# Fitting a minibinder to the endonuclease VapC

The starting design is an 84-residue minibinder that lays two helices and a short strand against the tRNA(fMet)-specific endonuclease VapC from Armatimonas.

Target sequence: MDTNIVRAILAGEPTVAQNVLATPAENLFLSAVAVEEMTRGRLAELNDAREGKSKVGITLAYEWFLETLHLVHRFQILNYTDADEAQFKQFPASVKRIGRQDCRIAAQALNHGIVVVTRNTTHFSQVPGLLCEDWTLLHEPE

Starting design: SEEERRRELERAVAYGRRELKLMEAYIAEKRKDPNFSPAALERLIANRDELKSLLAKAEFIIALMNNPMYLRPSAFKRLAAEAE

Backbone model:
């Protein structure tokens, strides 16, 4: 069988694809906050389908919602803890202006020494001490 | 378009998940077969694990299109900092 998944990965953003393909899958994981945001997005799509605002029919919208639930279960997910919330609360208002959910992601990453991977570092670069990588740029192992 | 690329990747993942289910069923069948070569079974499992890894990577890209994600730094750096 040909490698249709590799081709689909490479057909997207080439640099993101190269970074992901070079990274062991066990090193790629989710914040519980990101899981919340992915779920919220799928729930919004379901609502649009019910209201006739989407070209996606309601049955396909449900299929995508369930696929997202299955997808998140395949990653290691960091539970959001009291220590993470304490870190979040310590951020000054100027940092929280990037958005509360991004700040919660940053707080958890700081607490665990985790790298935040993003396609745009504009918000995360404002968080002091945060390890952040813009994966639209090629990363080479040292 | 980004939405079109996301849907294309999602379709590829859906197809790959169906293939993964077929591989899992075949492996389960061959685990019960005393005449099936242990080396051949190891190869099937390795191929299944490779497909799982590729699917995980594709799903990470799908998630990254809309969300920041996490990368675990090398295990040796993490262990040195958290030995308490």
């Amino acid at each position: 069988m040909d490698t249709n998944i590799v081709r689909a990965i490479l057909a997207g953003e080439p640099t993101v694809a190269q970074n992901v393909l070079a990274t062991p899958a066990e090193n790629l994981f989710l914040s519980a906050v990101a899981v919340e945001e992915m779920t919220r997005g799928r729930l919004a799509e379901l609502n649009d389908a019910r209201e006739g605002k989407s070209k996606v029919g309601i049955t396909l919208a449900y299929e995508w919602f369930l696929e997202t639930l299955h997808l998140v279960h395949r990653f290691q997910i960091l539970n959001y803890t009291d220590a993470d919330e304490a870190q979040f609360k310590q951020f000054p208002a100027s940092v929280k202006r990037i958005g509360r959910q991004d700040c919660r992601i940053a707080a958890q990453a700081l607490n665990h020494g985790i790298v935040v991977v993003t396609r745009n570092t504009t918000h995360f670069s404002q968080v002091p001490g945060l390890l952040c990588e813009d994966w639209t740029l090629l990363h080479e192992p040292e | 378009s980004e939405e079109e690329r996301r849907r294309e990747l999602e379709r590829a993942v859906a197809y790959g998940r169906r293939e993964l289910k077929l591989m899992e069923a075949y492996i389960a069948e061959k685990r019960k077969d005393p005449n099936f070569s242990p080396a051949a079974l190891e190869r099937l499992i390795a191929n299944r694990d490779e497909l799982k890894s590729l699917l995980a990577k594709a799903e990470f890209i799908i998630a990254l299109m809309n969300n920041p994600m996490y990368l675990r730094p090398s295990a040796f750096k993490r262990l040195a900092a958290e030995a308490e």

The binder's first helix meets charged target residues, including Arg42 and Glu45. Its second covers a largely hydrophobic surface, and its strand forms backbone hydrogen bonds with target Phe29, Val115 and Val117.

All structures and outcomes here come from computation, not experiment. Each round makes replacements in the parent sequence, the best design so far, and is compared with it.

## The paired helices

What does R7N/L9N/I61L do? Binder Arg7 pairs with target Glu45 near Arg42 and Trp64, binder Leu9 touches target Ala8 and Ile9, and binder Ile61 meets target Ile9, Val16 and Val20. The variant ranks lower and is dropped. Its placement is uncertain, so contacts cannot explain why.

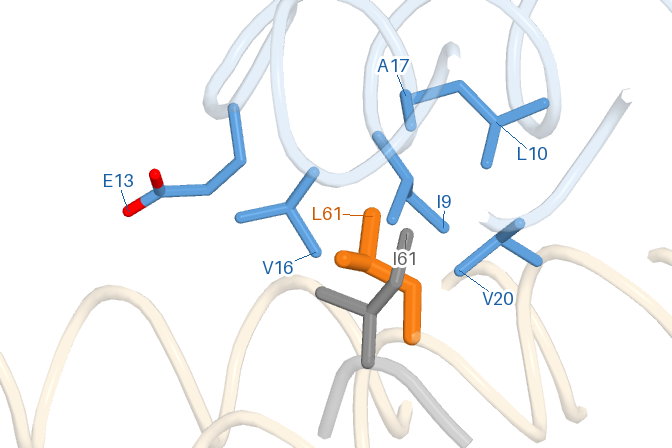
I61L, with the old side chain gray, the new one orange, and target residues including Ile9, Val16 and Val20 blue. Each close-up shows one of several predicted models, with close polar atoms joined by dashes; the text follows the consensus of the predictions, so the two can differ.

How does R7N/I61L fare, changing the same neighbors of target Glu45 and Val16 while keeping binder Leu9? It also ranks lower, again without a reliable pose. The setback therefore does not require L9N, though the other two replacements remain unseparated.

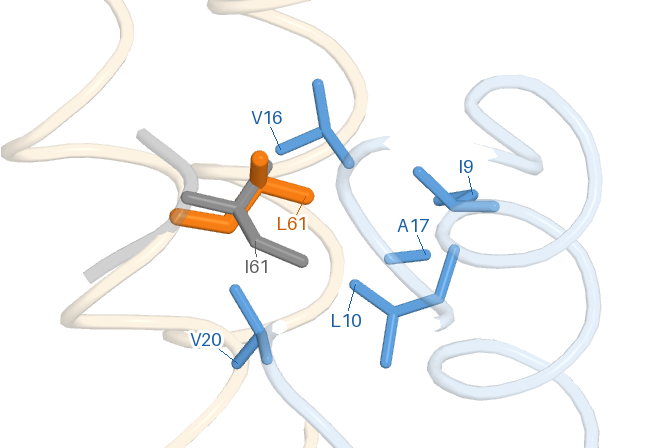
I61L beside target Ile9, Leu10, Val16, Ala17 and Val20.

What about L9N/A12T/F60A? Binder Leu9 touches target Ala8 and Ile9, binder Ala12 grazes target Ile5 and Ala8, and binder Phe60 lies against target Leu28, Phe75 and Trp135. This design ranks far higher and becomes the parent sequence. Binder Asn9 keeps target Ile9, Thr12 reaches target Ile5, Val6 and Ile9, and Ala60 meets target Val20 and Phe75. Removing the ring may let the helices settle more comfortably, but no replacement is tested alone.

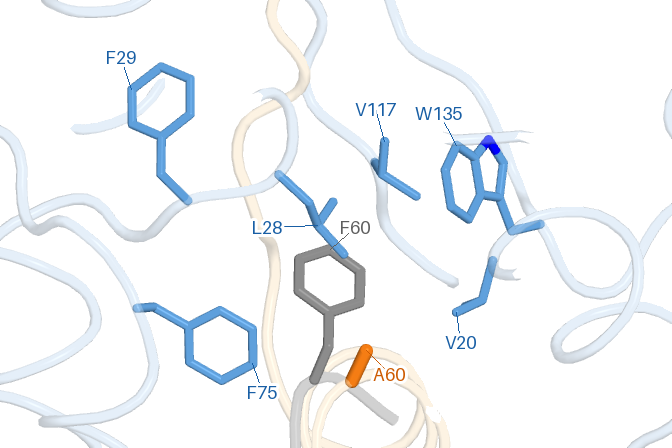
F60A among target Val20, Leu28, Phe75 and Trp135.

## The strand, its loops and the second helix

What follows from N9M/Y70N? Binder Asn9 touches target Ile9, while binder Tyr70 nestles among target Phe29, Leu78, Ile105 and Val116 and hydrogen-bonds to Ser31 and Gln108 there. The pair is predicted to be very damaging, and no trustworthy pose emerges. Asparagine probably cannot fill the tyrosine's pocket, although N9M may contribute.

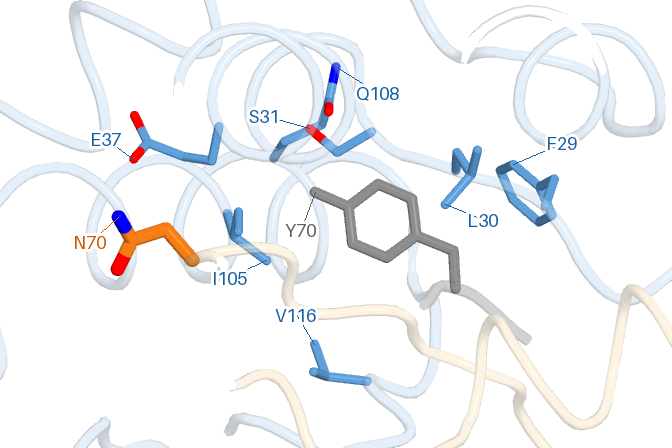
Y70N, laid onto the earlier design's pose, with target Phe29, Ser31, Ile105 and Gln108.

How does E50A/L54K/K77E compare? Binder Glu50 forms a salt bridge with target Arg7, binder Leu54 touches target Thr3 and Arg7, and binder Lys77 has no lasting partner. The result ranks lower. Ala50 loses the bridge, Lys54 meets target Val6, and Glu77 stays unengaged. Removing an acid while adding a positive charge near target Arg7 is a plausible cost.

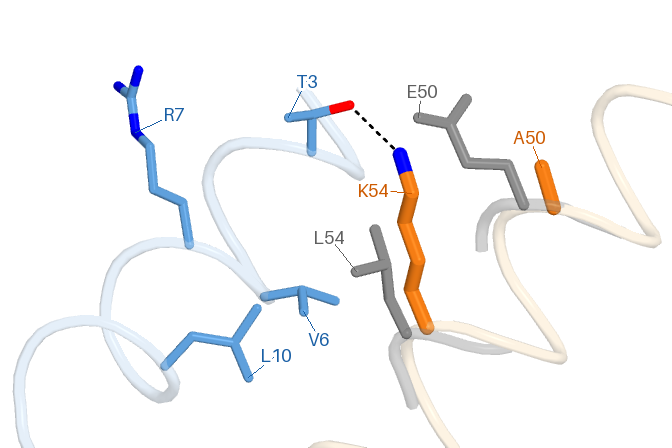
L54K and E50A near target Thr3, Val6, Arg7 and Leu10.

Where does E50Q/P68F/R72Y land? Binder Glu50 pairs with target Arg7, Pro68 rests on target Phe124, and Arg72 contacts target Glu26, Asn27 and Phe29. It ranks far lower, with no dependable placement. A lost charge pair or altered loops on either side of the strand could be responsible.

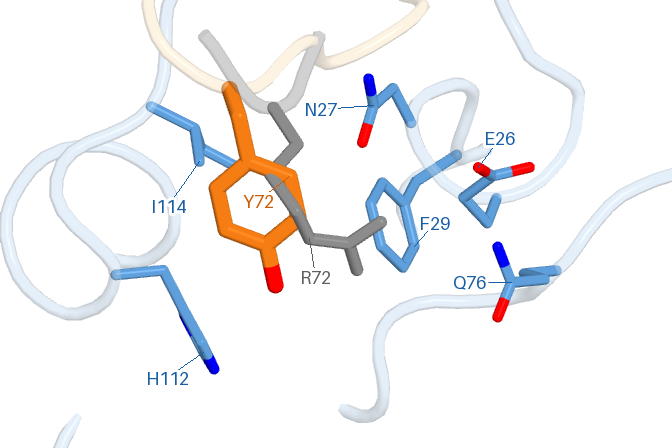
R72Y with target Glu26, Asn27 and Phe29.

What happens with P68G/L71F? Binder Pro68 touches target Phe124, and binder Leu71 lies against target Asn27, Val115, Val117 and Trp135. The combination is predicted to be severely damaging, leaving the complex's geometry uncertain. Glycine may loosen a loop that proline restrains, but its effect cannot be separated from that of the new ring.

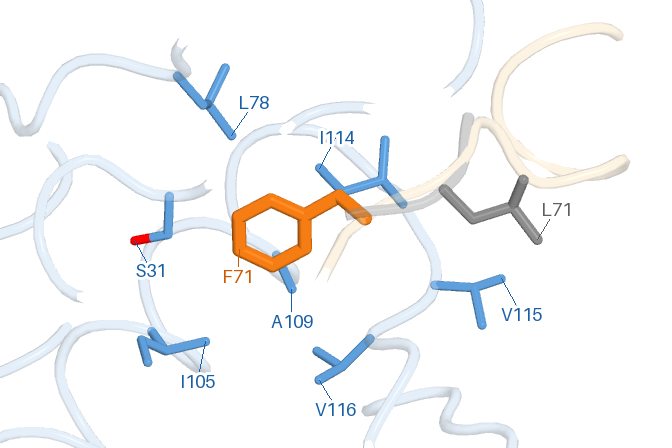
L71F with target Ile105, Ile114, Val115 and Val116.

## The hydrophobic center and its surroundings

What is the effect of R11Q/I61L? Binder Arg11 only brushes target Trp64, while Ile61 now sits among target Leu10, Glu13, Val16 and Ala17. The variant ranks higher, and both replacements carry forward. The new side chains keep the same partners, so their contacts do not explain the gain. I61L also appeared in two lower-ranking designs, a reminder that a combination's outcome need not apply to each member.

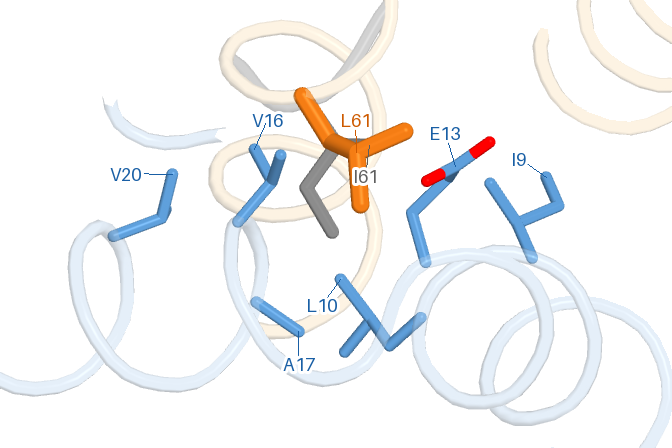
I61L among target Leu10, Glu13, Val16 and Ala17.

How does the design respond to E10H/L51A/L61K? Binder Glu10 pairs with target Arg42, Leu51 touches target Met1 and Thr3, and Leu61 occupies the patch around target Leu10 and Val16. It ranks far lower. Binder His10 meets target Trp64 and Glu67 instead of Arg42, Ala51 retains only target Met1, and Lys61 gains a salt bridge to target Glu13 and hydrogen bonds to the target backbone. These new bonds may not repay the lost bridge and the cost of putting charge in a mostly nonpolar site.

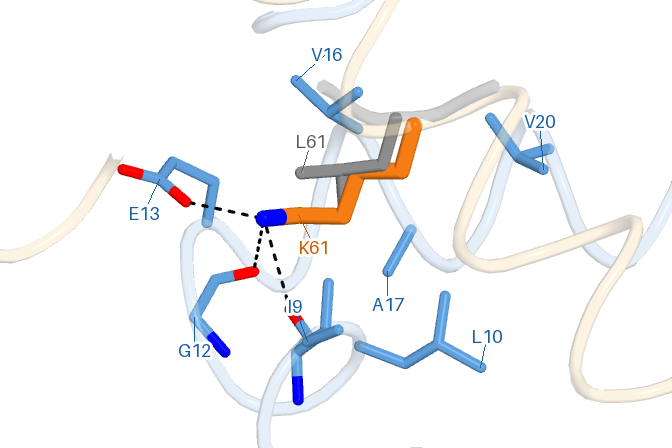
L61K with target Ile9, Leu10, Gly12 and Glu13.

What comes of E19Y/L71Y? Binder Glu19 touches target Met1, and Leu71 contacts target Asn27, Val115, Val117 and Trp135. The pair is predicted to be tolerated, ranking about level, so the parent sequence stays. Binder Tyr19 adds a hydrogen bond to the backbone of target Met1, and Tyr71 preserves the strand pairing with target Val115. Position 71 apparently accepts a ring, which casts more suspicion on P68G in the earlier round.

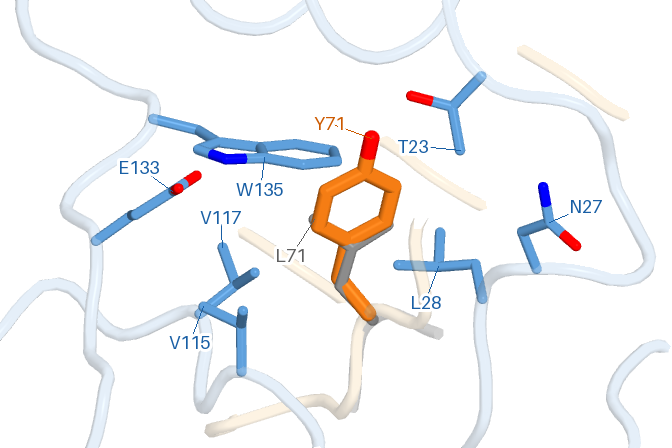
L71Y beside target Thr23, Val115, Val117 and Trp135.

And L55I/K77Y, where binder Leu55 rests on target Val6 and binder Lys77 has no stable contact? This variant ranks far lower. Ile55 scarcely reaches target Val6, Tyr77 only skims target Leu131, and binder Glu19 and Leu51 lose target Met1. Isoleucine branches nearer the backbone and may fit this helix poorly, though the contacts only partly account for so large a drop.

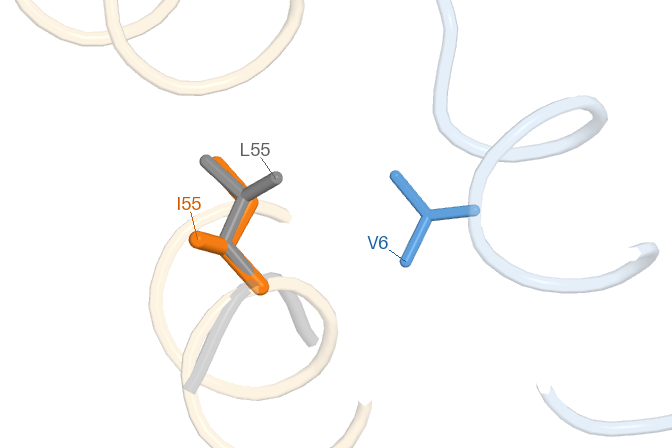
L55I next to target Val6.

What does A60Y/L61T/L64T bring? Binder Ala60 touches target Val20 and Phe75, Leu61 meets target Leu10, Glu13, Val16 and Ala17, and Leu64 contacts target Val16, Leu28, Val117 and Trp135. The set is predicted to be strongly damaging. Tyr60 adds target Leu28, but Thr61 loses target Leu10 and Glu13, and Thr64 loses target Leu28 and Val117. The small polar threonines probably cover this surface poorly, while the tyrosine may crowd it.

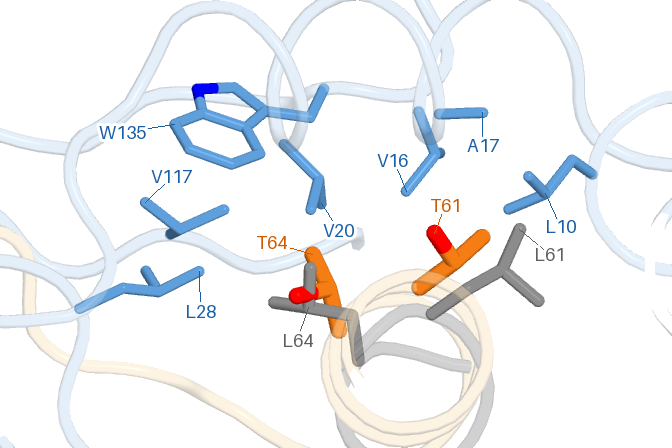
L61T and L64T with target Leu10, Val16, Leu28, Val117 and Trp135.

## The charged edge and the helix faces

How does R6H/R7N/L64V perform? Both binder arginines pair with target Glu45 but lie close to the positive target Arg42, and binder Leu64 meets target Val16, Leu28, Val117 and Trp135. The change is predicted to be advantageous and gives the new parent sequence. Val64 keeps those partners, His6 grazes target Arg42, and Asn7 hydrogen-bonds to it. Binder Glu10 also gains hydrogen bonds to target Thr68. Reduced charge repulsion may help, though R7N's earlier appearances in lower-ranking designs suggest that any benefit depends on context.

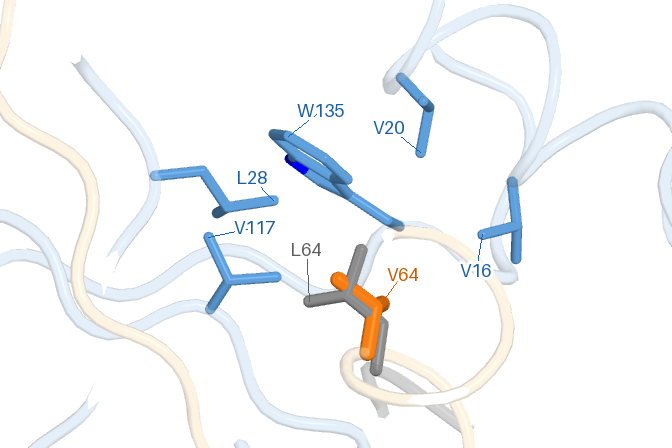
L64V among target Val16, Leu28, Val117 and Trp135.

What results from Q11N/I62Q/M65E? Binder Gln11 touches target Glu67, Ile62 touches target Ile9, and Met65 lies against target Glu13, Arg119 and Thr136. The design ranks far lower and cannot be placed with confidence. Possible causes are the loss of two hydrophobic side chains and a new acid near target Glu13.

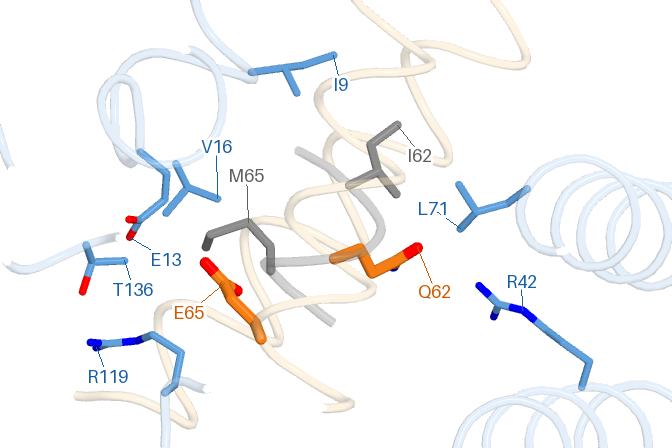
M65E and I62Q near target Ile9, Glu13, Arg119 and Thr136.

Where does A60F/R72H stand? Binder Ala60 touches target Val20, and binder Arg72 lies along target Asn27 and Phe29. It ranks far lower than the parent sequence. Phe60 adds target Ala25, Leu28 and Phe75, while His72 keeps the backbone bond to target Asn27 but shifts its packing to target Ile114. Bulk at position 60 again accompanies a poorer result, perhaps by displacing the helices, although R72H may share the blame.

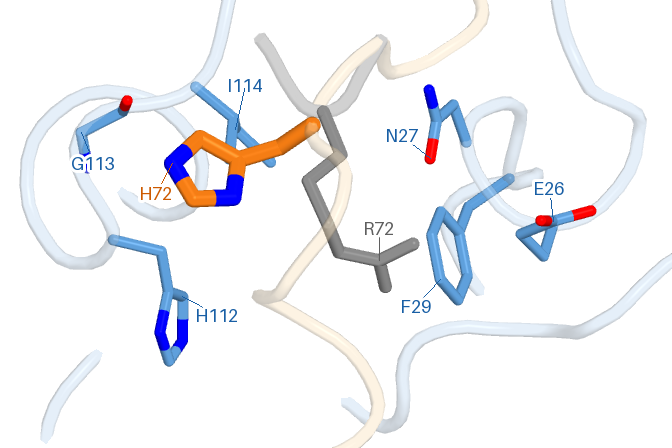
R72H with target Asn27, Phe29 and Ile114.

How does N9V/T12M/E59D turn out? Binder Asn9 touches target Ile9, Thr12 meets target Ile5 and Ile9, and Glu59 lies against target Leu71 and Arg74. The trio is predicted to be highly damaging. Those contacts survive, and Asp59 even forms a salt bridge with target Arg74, but binder Asn7 loses its hydrogen bond to target Arg42, and binder Glu10 its bond to the backbone of target Thr68. The larger Met12 may nudge the first helix out of position.

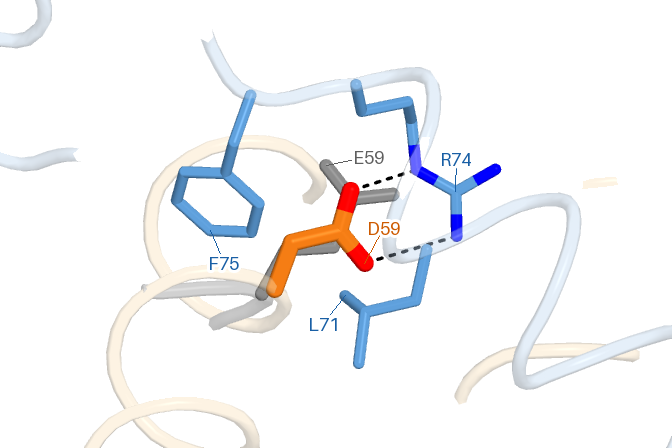
E59D beside target Leu71, Arg74 and Phe75.

## The whole interface

The best design carries R6H/R7N/L9N/R11Q/A12T/F60A/I61L/L64V. It ranks far higher than the start, and its interface is predicted with confidence.

Final design: SEEERHNENEQTVAYGRRELKLMEAYIAEKRKDPNFSPAALERLIANRDELKSLLAKAEALIAVMNNPMYLRPSAFKRLAAEAE

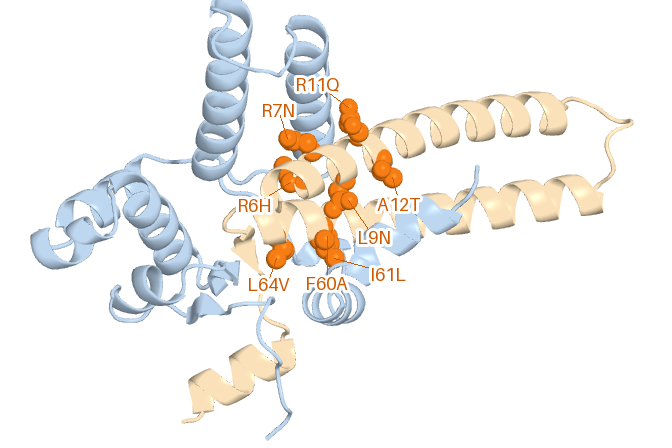
The final complex, with the target pale blue, the binder pale orange and the side chains that differ from the start as orange spheres.

The predictions favor a hydrophobic second helix, with leucine at binder positions 54, 55 and 61, a small alanine at 60, and Ile62, Val64 and Met65 completing the surface. Along the binder's strand, they favor backbone pairing and Tyr70 in its pocket, flanked by Pro68 and Arg72, with either leucine or tyrosine at 71. On the first helix, they favor modest polar residues at 9 and 12, and less positive charge at 6 and 7. Binder Glu10 and Glu50 supply acidic partners for target Arg42 and Arg7.

The same predictions argue against rings at binder position 60, polar or charged replacements in the hydrophobic center, and a small side chain at 70. Because every round combines replacements, these preferences are inferences. Extra contacts alone are a poor guide, since several designs gain a salt bridge or more packing and still rank far lower.